Target, a TraR/DksA-family transcriptional regulator from Oceanospirillaceae (possibly a single domain): MDREQLERCHEALIKLKQELSEEIASLEQSARPVQLDQQAVGRVSRGDAMQQQSMALANLEQCRQRMQEVMHAEQRFSEAEYGYCEHCDSVISLPRLLARPESRFCLSCQSAVERTQ

Starting binder, a nanobody numbered sequentially along its chain: QVQLQESGGGLVQAGGSLRLSCAASGNVYDIYPVGWYRQAPGKERELVASIAIFDYTNYADSVKGRFTISRDNAKNTVYLQMNSLKPEDTAVYYCAALDFETYMNLPRKDRGWSYWGQGTQVTVSS

Here is the predicted structure of the unmutated complex.
């Protein structure tokens, strides 16, 4: 992987980080505890509000997980290790890194990790 | 061929500040990462701070919050701003660099720093 290719991967990573940051901020707003006036809201409206909060919390957890993978990839840049599979030390393919810049494993090692989980 | 020249060392009282510079000559566009090491008498050389591609930084725990590494690409120079200095910071400070070709072509286990400076003495008195 040359310098231009590495720059493209980094641009993709930063774009993903920005998108996740914006989505996390939005989901944090939707996941805030709902203050309900029990006399004004009614039982059905209270249930709908609690379900929307539960879905936002689940989505927030997923976005935070992916953000952790992005931060891990940034740490790999700081250690001069970005672009190498963490299991086998092979270079991760450029198409894979451009599609998923937070990737930790080459395709075959990713498949093996997923089978053992 | 790249040559690294450190400057900015000297004698300073505890609590004081110094700014070290590491100027590079030659093909500097190929230098990644750049690091500051220090070696006190009778001790092993230790990494203090580093700056990688895209300006990602790392710090030793003993200097976090006190030291800041930065880069000026127009001057081909890396700086180490050292604040709140302690007598324990007394050492010879070296800069080191890993060229981009070595960074891209060798697994981490086979890497060594490509270039080293001559060192600059920092002495912090009580």
């Amino acid at each position: 992987m040359d310098r231009e290719q590495l720059e493209r991967c980094h641009e993709a990573l930063i774009k993903l980080k920005q998108e996740l940051s914006e989505e996390i901020a939005s989901l944090e707003q939707s996941a805030r505890p709902v203050q309900l006036d029990q006399q004004a809201v009614g039982r059905v409206s209270r249930g709908d509000a609690m379900q929307q909060q539960s879905m936002a919390l689940a989505n927030l957890e997923q976005c935070r997980q992916r953000m952790q993978e992005v931060m891990h990839a940034e740490q790999r840049f700081s250690e001069a290790e970005y672009g190498y599979c963490e299991h086998c030390d092979s270079v991760i393919s450029l198409p894979r890194l451009l599609a998923r810049p937070e990737s930790r494993f080459c395709l075959s090692c990713q498949s093996a990790v997923e089978r053992t989980q | 061929q790249v040559q690294l020249q450190e400057s900015g060392g000297g004698l300073v009282q505890a609590g004081g500040s110094l700014r070290l510079s590491c100027a590079a000559s030659g093909n500097v566009y190929d230098i990644y990462p750049v690091g500051w090491y220090r070696q006190a008498p009778g001790k092993e050389r230790e990494l203090v701070a580093s700056i990688a591609i895209f300006d990602y930084t790392n710090y030793a725990d003993s200097v976090k919050g006190r030291f800041t590494i930065s880069r000026d690409n127009a001057k081909n120079t890396v700086y180490l701003q050292m604040n709140s200095l302690k007598p324990e910071d007394t050492a010879v400070y070296y800069c080191a660099a890993l060229d981009f070709e070595t960074y891209m072509n060798l697994p981490r286990k086979d890497r060594g720093w490509s270039y080293w400076g001559q060192g600059t003495q920092v002495t912090v008195s009580s």

The site combines a helical surface of the target, including R3, L6, E7, H10, E74, F77 and S78, with loops bearing M1, D2, A80, E81 and Y84. The binder's CDR2 faces the helices, CDR1 meets target R3, and CDR3 reaches the loops. All structures and binding outcomes here are computed, and none is measured. Each step alters the binder and is compared with the baseline, the best design up to that point.

Step 1 combines Y56F and Y103V. Y56, in CDR2, hydrogen-bonds to target H10 and lies against H10, E74, F77 and S78, while Y103, in CDR3, rests on target A80. Applied to the baseline, the pair is predicted to disfavor binding strongly. No reliable complex emerges. The missing hydroxyl at 56 or the missing ring at 103 could be responsible.

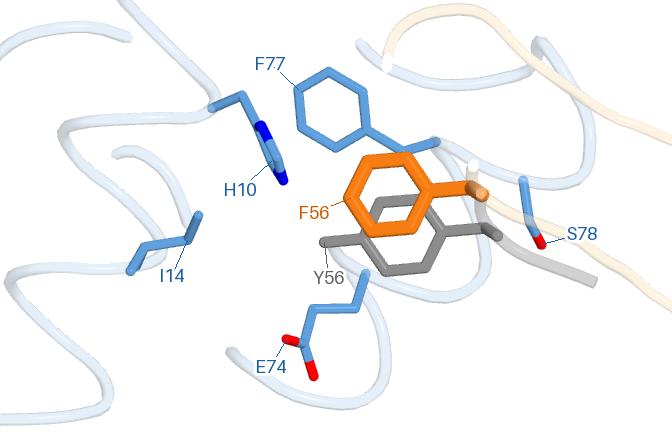
Y56F beside target H10, E74, F77 and S78, with the old side chain gray, the new one orange and target residues blue, as in all close-ups. Here and below, any dashes link polar atoms that lie close in one sampled model; the text counts only contacts that most of the models share.

Step 2 is F54N, in CDR2, where the phenyl ring contacts target L6, E7, H10 and F77. The substitution makes predicted binding much weaker, and the binder's placement becomes uncertain. A small polar amide probably cannot cover this partly hydrophobic patch.

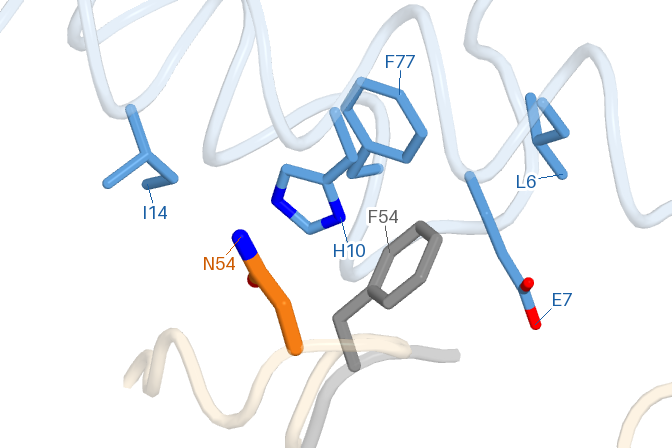
F54N with target L6, E7, H10 and F77.

Step 3 is R108P, replacing a CDR3 arginine that leans on target E81. With it, the modelled association seems to hold, and the baseline stays. Proline touches target E81 and Y84, and binder K109 gains contact with target D89. A positive charge at 108 appears dispensable.

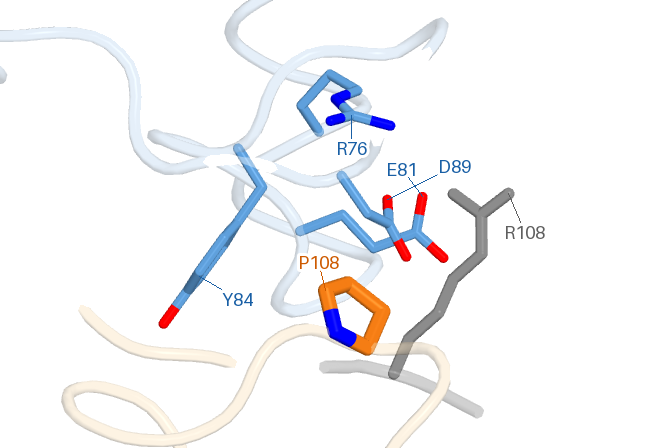
R108P with target E81, Y84 and D89.

Step 4 pairs Y29I with Y56W. The backbone of Y29, in CDR1, hydrogen-bonds to target R3, and Y56 spans target H10, E74, F77 and S78. Together they are predicted to disfavor binding heavily, leaving no dependable pose. Tryptophan may be too bulky, although an effect of Y29I cannot be excluded.

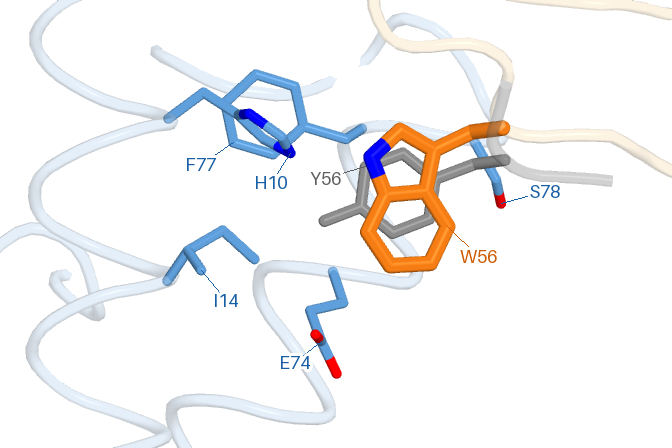
Y56W with target H10, E74, F77 and S78.

Step 5 introduces Y56R and N58F in CDR2, where Y56 hydrogen-bonds to target H10 and N58 to target S78. The pair makes computed binding far weaker, with no well-defined complex. Both hydrogen-bonding side chains are replaced at once, so their contributions cannot be separated.

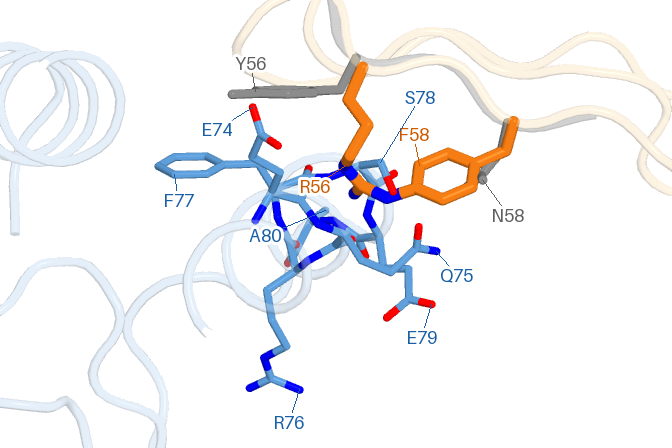
Y56R and N58F laid onto the earlier design's pose, near target E74, F77 and S78.

Step 6 is L106T, at a CDR3 position that only grazes target Y84. The predicted association seems unchanged, and the substitution is not kept. T106 hydrogen-bonds to Y84 through its backbone, a contact that needs no particular side chain.

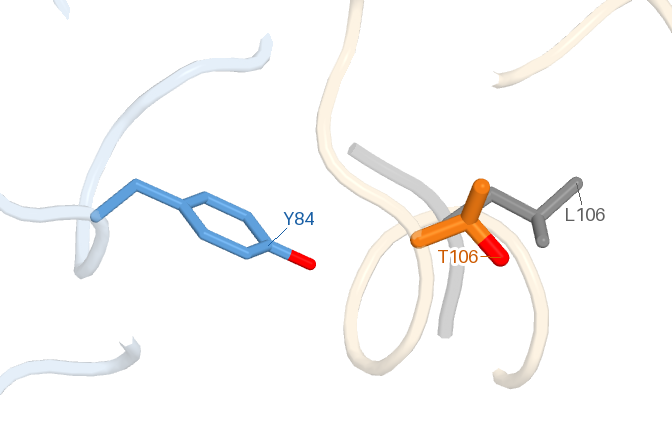
L106T with target Y84.

Step 7 is F54L, again replacing the ring that meets target L6, E7, H10 and F77. It is predicted to disfavor binding sharply, and the binder cannot be placed reliably. Since leucine fails as asparagine does, the site probably needs a broad, flat ring as well as hydrophobicity.

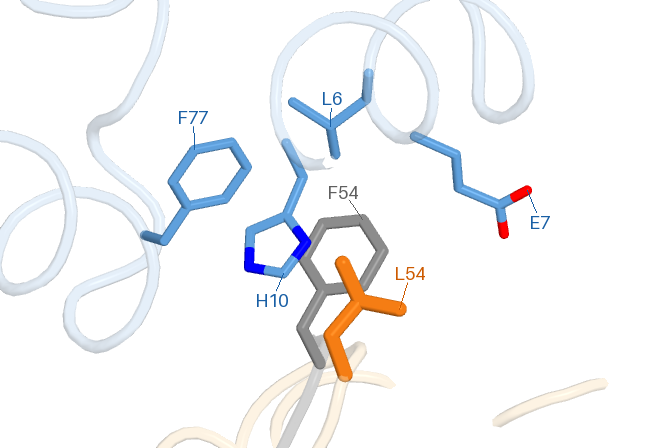
F54L with target L6, E7, H10 and F77.

Step 8 applies Y56M alone, at the tyrosine lying across target H10, E74, F77 and S78. It makes predicted binding much weaker, and no credible pose remains. This isolates position 56: flexible methionine offers neither ring nor hydroxyl, and the tyrosine's combination of the two probably matters.

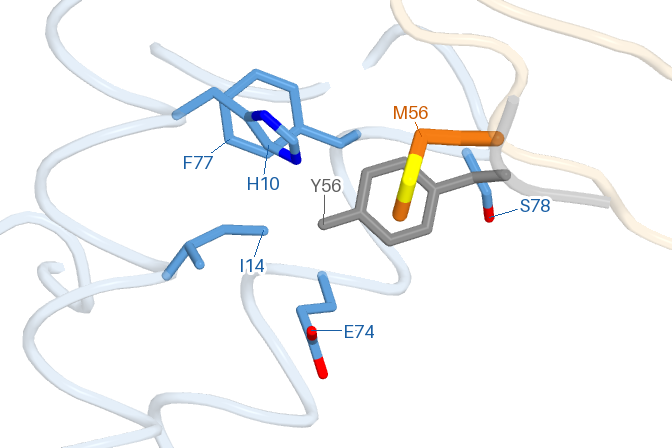
Y56M with target H10, E74, F77 and S78.

Step 9 is F100N, in CDR3, where phenylalanine contacts target D2, R3 and L6. The modelled association seems to hold, and the baseline is retained. Asparagine merely brushes target R3, and binder M104 loses its backbone hydrogen bond to target Y84. Despite its contacts, this ring seems to contribute little overall.

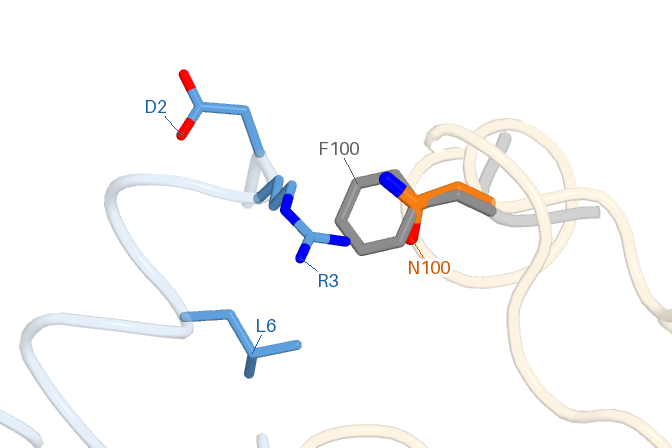
F100N with target D2, R3 and L6.

Step 10 combines M104L and R108P in CDR3. M104 touches target M1 and makes a backbone hydrogen bond to target Y84, while R108 touches target E81. The pair is predicted to favor binding and becomes the baseline. L104 keeps methionine's contacts and adds target D2, and P108 and K109 repeat the contacts of step 3. Binder F54 loses target L6, and F100 loses target D2. Because R108P alone is neutral, the gain probably involves leucine, whose branched side chain may fit the target's N-terminus better, either independently or with help from proline.

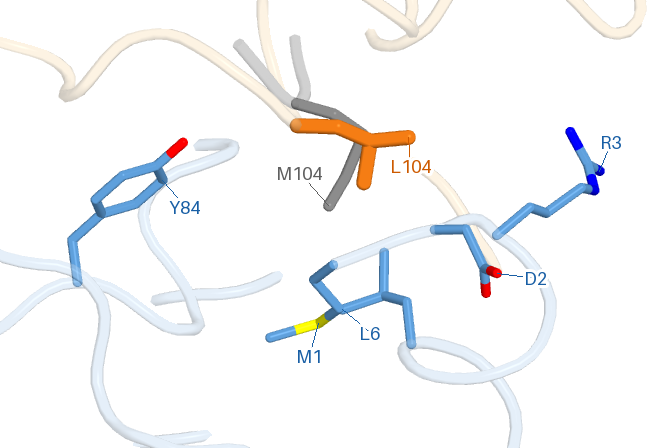
M104L with target M1, D2 and Y84.

Step 11 revisits L106T, now that L106 itself makes a backbone hydrogen bond to target Y84. It makes predicted binding no different and is set aside. Threonine preserves that bond, and a salt bridge appears between binder D30 and target R3 without evident benefit.

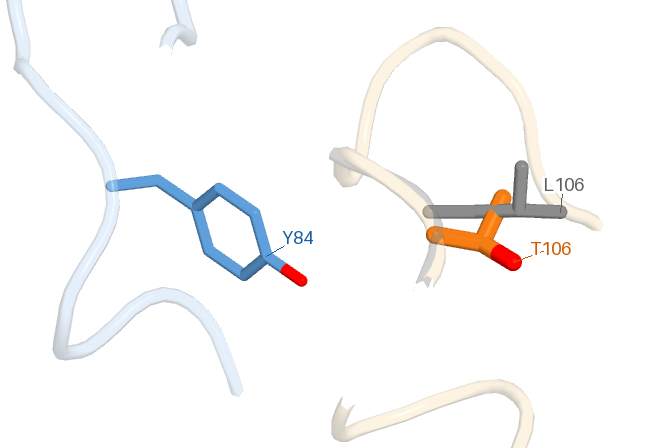
L106T with target Y84.

Step 12 is P108S, replacing the proline that sits against target E81 and Y84. The computed association seems to deteriorate, so proline stays. Serine touches and hydrogen-bonds to E81 but loses Y84, while the salt bridge from binder D30 to target R3 appears again. Serine may fall short because it has neither proline's rigidity nor arginine's long packing surface.

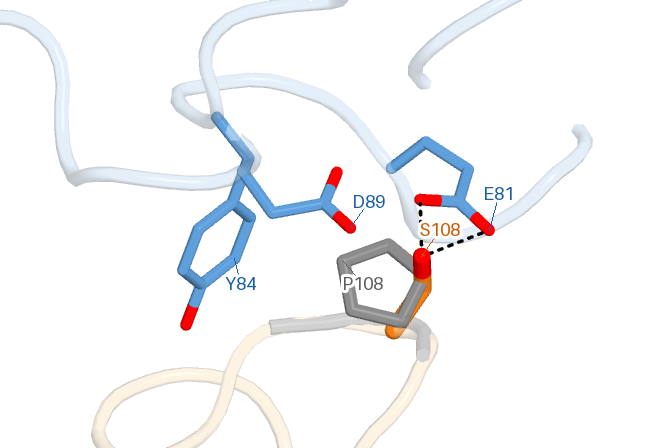
P108S with target E81, Y84 and D89.

Step 13 is L106F, at the residue whose backbone bonds to target Y84. Applied to the baseline, it is predicted to be binding-neutral and is not adopted. Phenylalanine makes the same bond and nothing more, suggesting that the main chain does the work here.

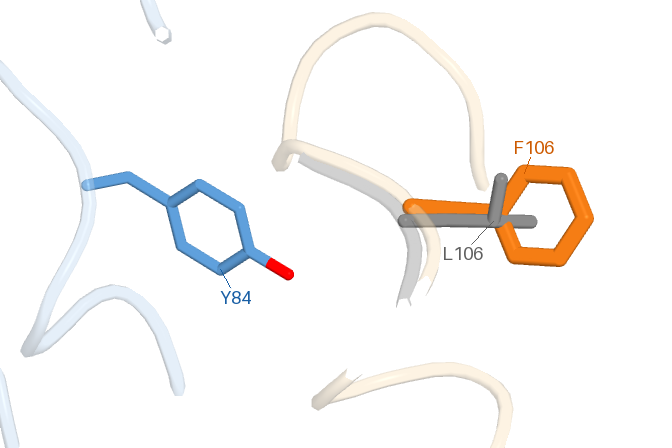
L106F with target Y84.

Step 14 is F100L, where the ring now contacts target R3 and L6. It makes predicted binding stronger and is carried forward. Leucine touches only R3, and binder F54 regains target L6, while binder I53 and Y103 lose target F77 and L6, respectively. Leucine may leave its neighbors more room than phenylalanine while covering the nonpolar stem of R3 better than asparagine.

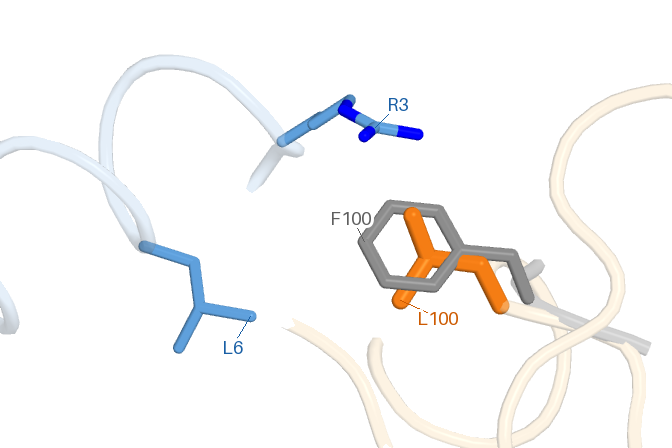
F100L with target R3 and L6.

Step 15 is S50N, at a CDR2 serine in marginal contact with target S78. The modelled association seems to hold, and serine is retained. Asparagine hydrogen-bonds to the S78 backbone, perhaps only repaying the cost of shedding water from the amide.

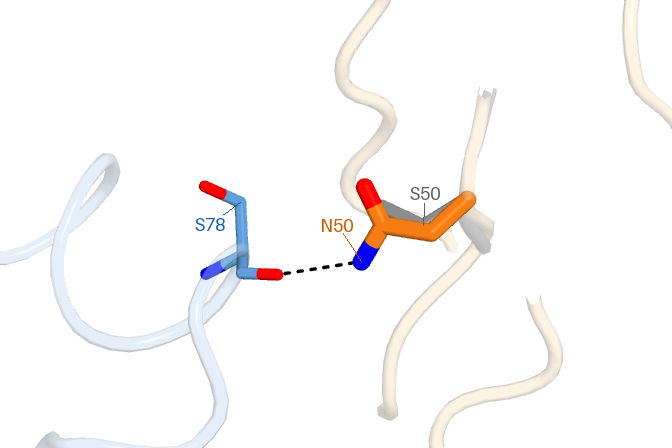
S50N with target S78.

Step 16 pairs N58F with Y103T. N58 now just skims target Q75 and S78. Y103 lies against target A80 and Y84, hydrogen-bonds to the Y82 backbone, and bonds through its own backbone to Y84. The pair is predicted to disfavor binding strongly and is dropped. F58 finds no lasting contact, and T103 scarcely reaches Y84. Binder L100, P107 and K109 lose target R3, Y84 and D89, respectively, although binder Y32 gains R3. Losing Y103 plausibly loosens CDR3, but neither substitution is tested alone.

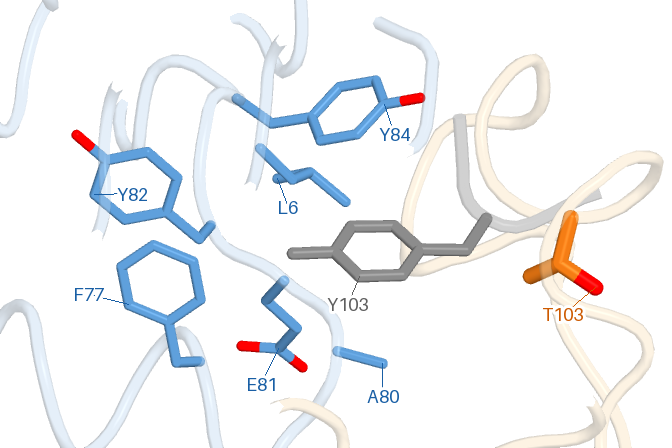
Y103T with target A80, Y82 and Y84.

Step 17 is P33Q, in CDR1, where proline rests on target A80. It makes computed binding stronger and joins the baseline. Glutamine hydrogen-bonds to the backbone of target S78, while binder Y32 bonds to the backbone of target F77 and takes over the A80 contact. Binder Y103 trades packing against target Y84 for L6, and binder A52 and I53 lose target S78 and L6, respectively. Glutamine supplies donors that proline lacks, and may free CDR1 to engage the carbonyls at this helix end.

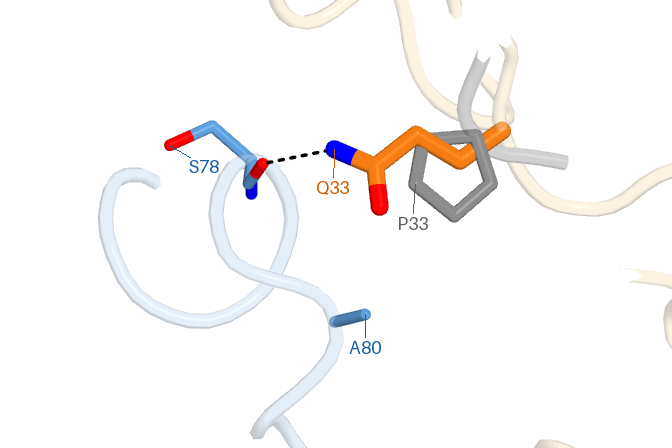
P33Q with target S78 and A80.

Step 18 is K109R, at a CDR3 lysine that touches target D89 and bonds to it through the backbone. The predicted association seems unchanged, so lysine stays. Arginine keeps those contacts and adds a salt bridge to D89 and a hydrogen bond to the backbone of target H87, while binder P108 also reaches D89. Competition from water may limit the value of these additions.

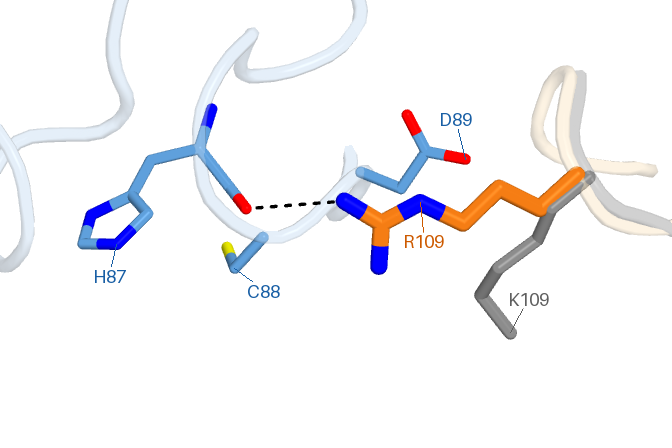
K109R with target H87, C88 and D89.

The best design carries P33Q, F100L, M104L and R108P. It is predicted to bind far better than the starting binder, with a confidently modelled interface.

Its sequence is: QVQLQESGGGLVQAGGSLRLSCAASGNVYDIYQVGWYRQAPGKERELVASIAIFDYTNYADSVKGRFTISRDNAKNTVYLQMNSLKPEDTAVYYCAALDLETYLNLPPKDRGWSYWGQGTQVTVSS

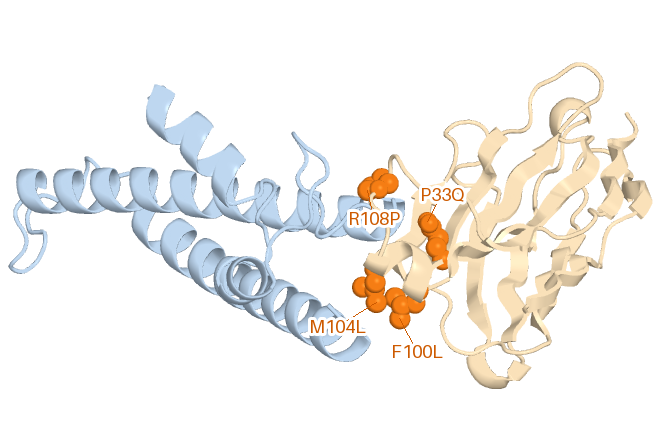
The final complex, with the target pale blue, the binder pale orange and side chains that differ from the start as orange spheres.

The predictions favor an aromatic core in CDR2, with F54 over target L6, E7, H10 and F77, and Y56 hydrogen-bonded to target H10 and E74. In CDR1 they favor glutamine at 33, which joins Y32 in bonding to the target backbone at F77 and S78. In CDR3 they favor leucine at 100 beside target R3, and leucine at 104 beside target M1 and D2, together with proline at 108 against target E81 and Y84. Backbone bonds from binder 103, 104 and 106 hold target Y84, and position 106 tolerates varied side chains.

The predictions argue against replacing F54 or Y56, against serine at 108 and, less certainly, against shrinking Y103 or placing phenylalanine at 58. Extra polar contacts from positions 50 and 109 bring no predicted gain.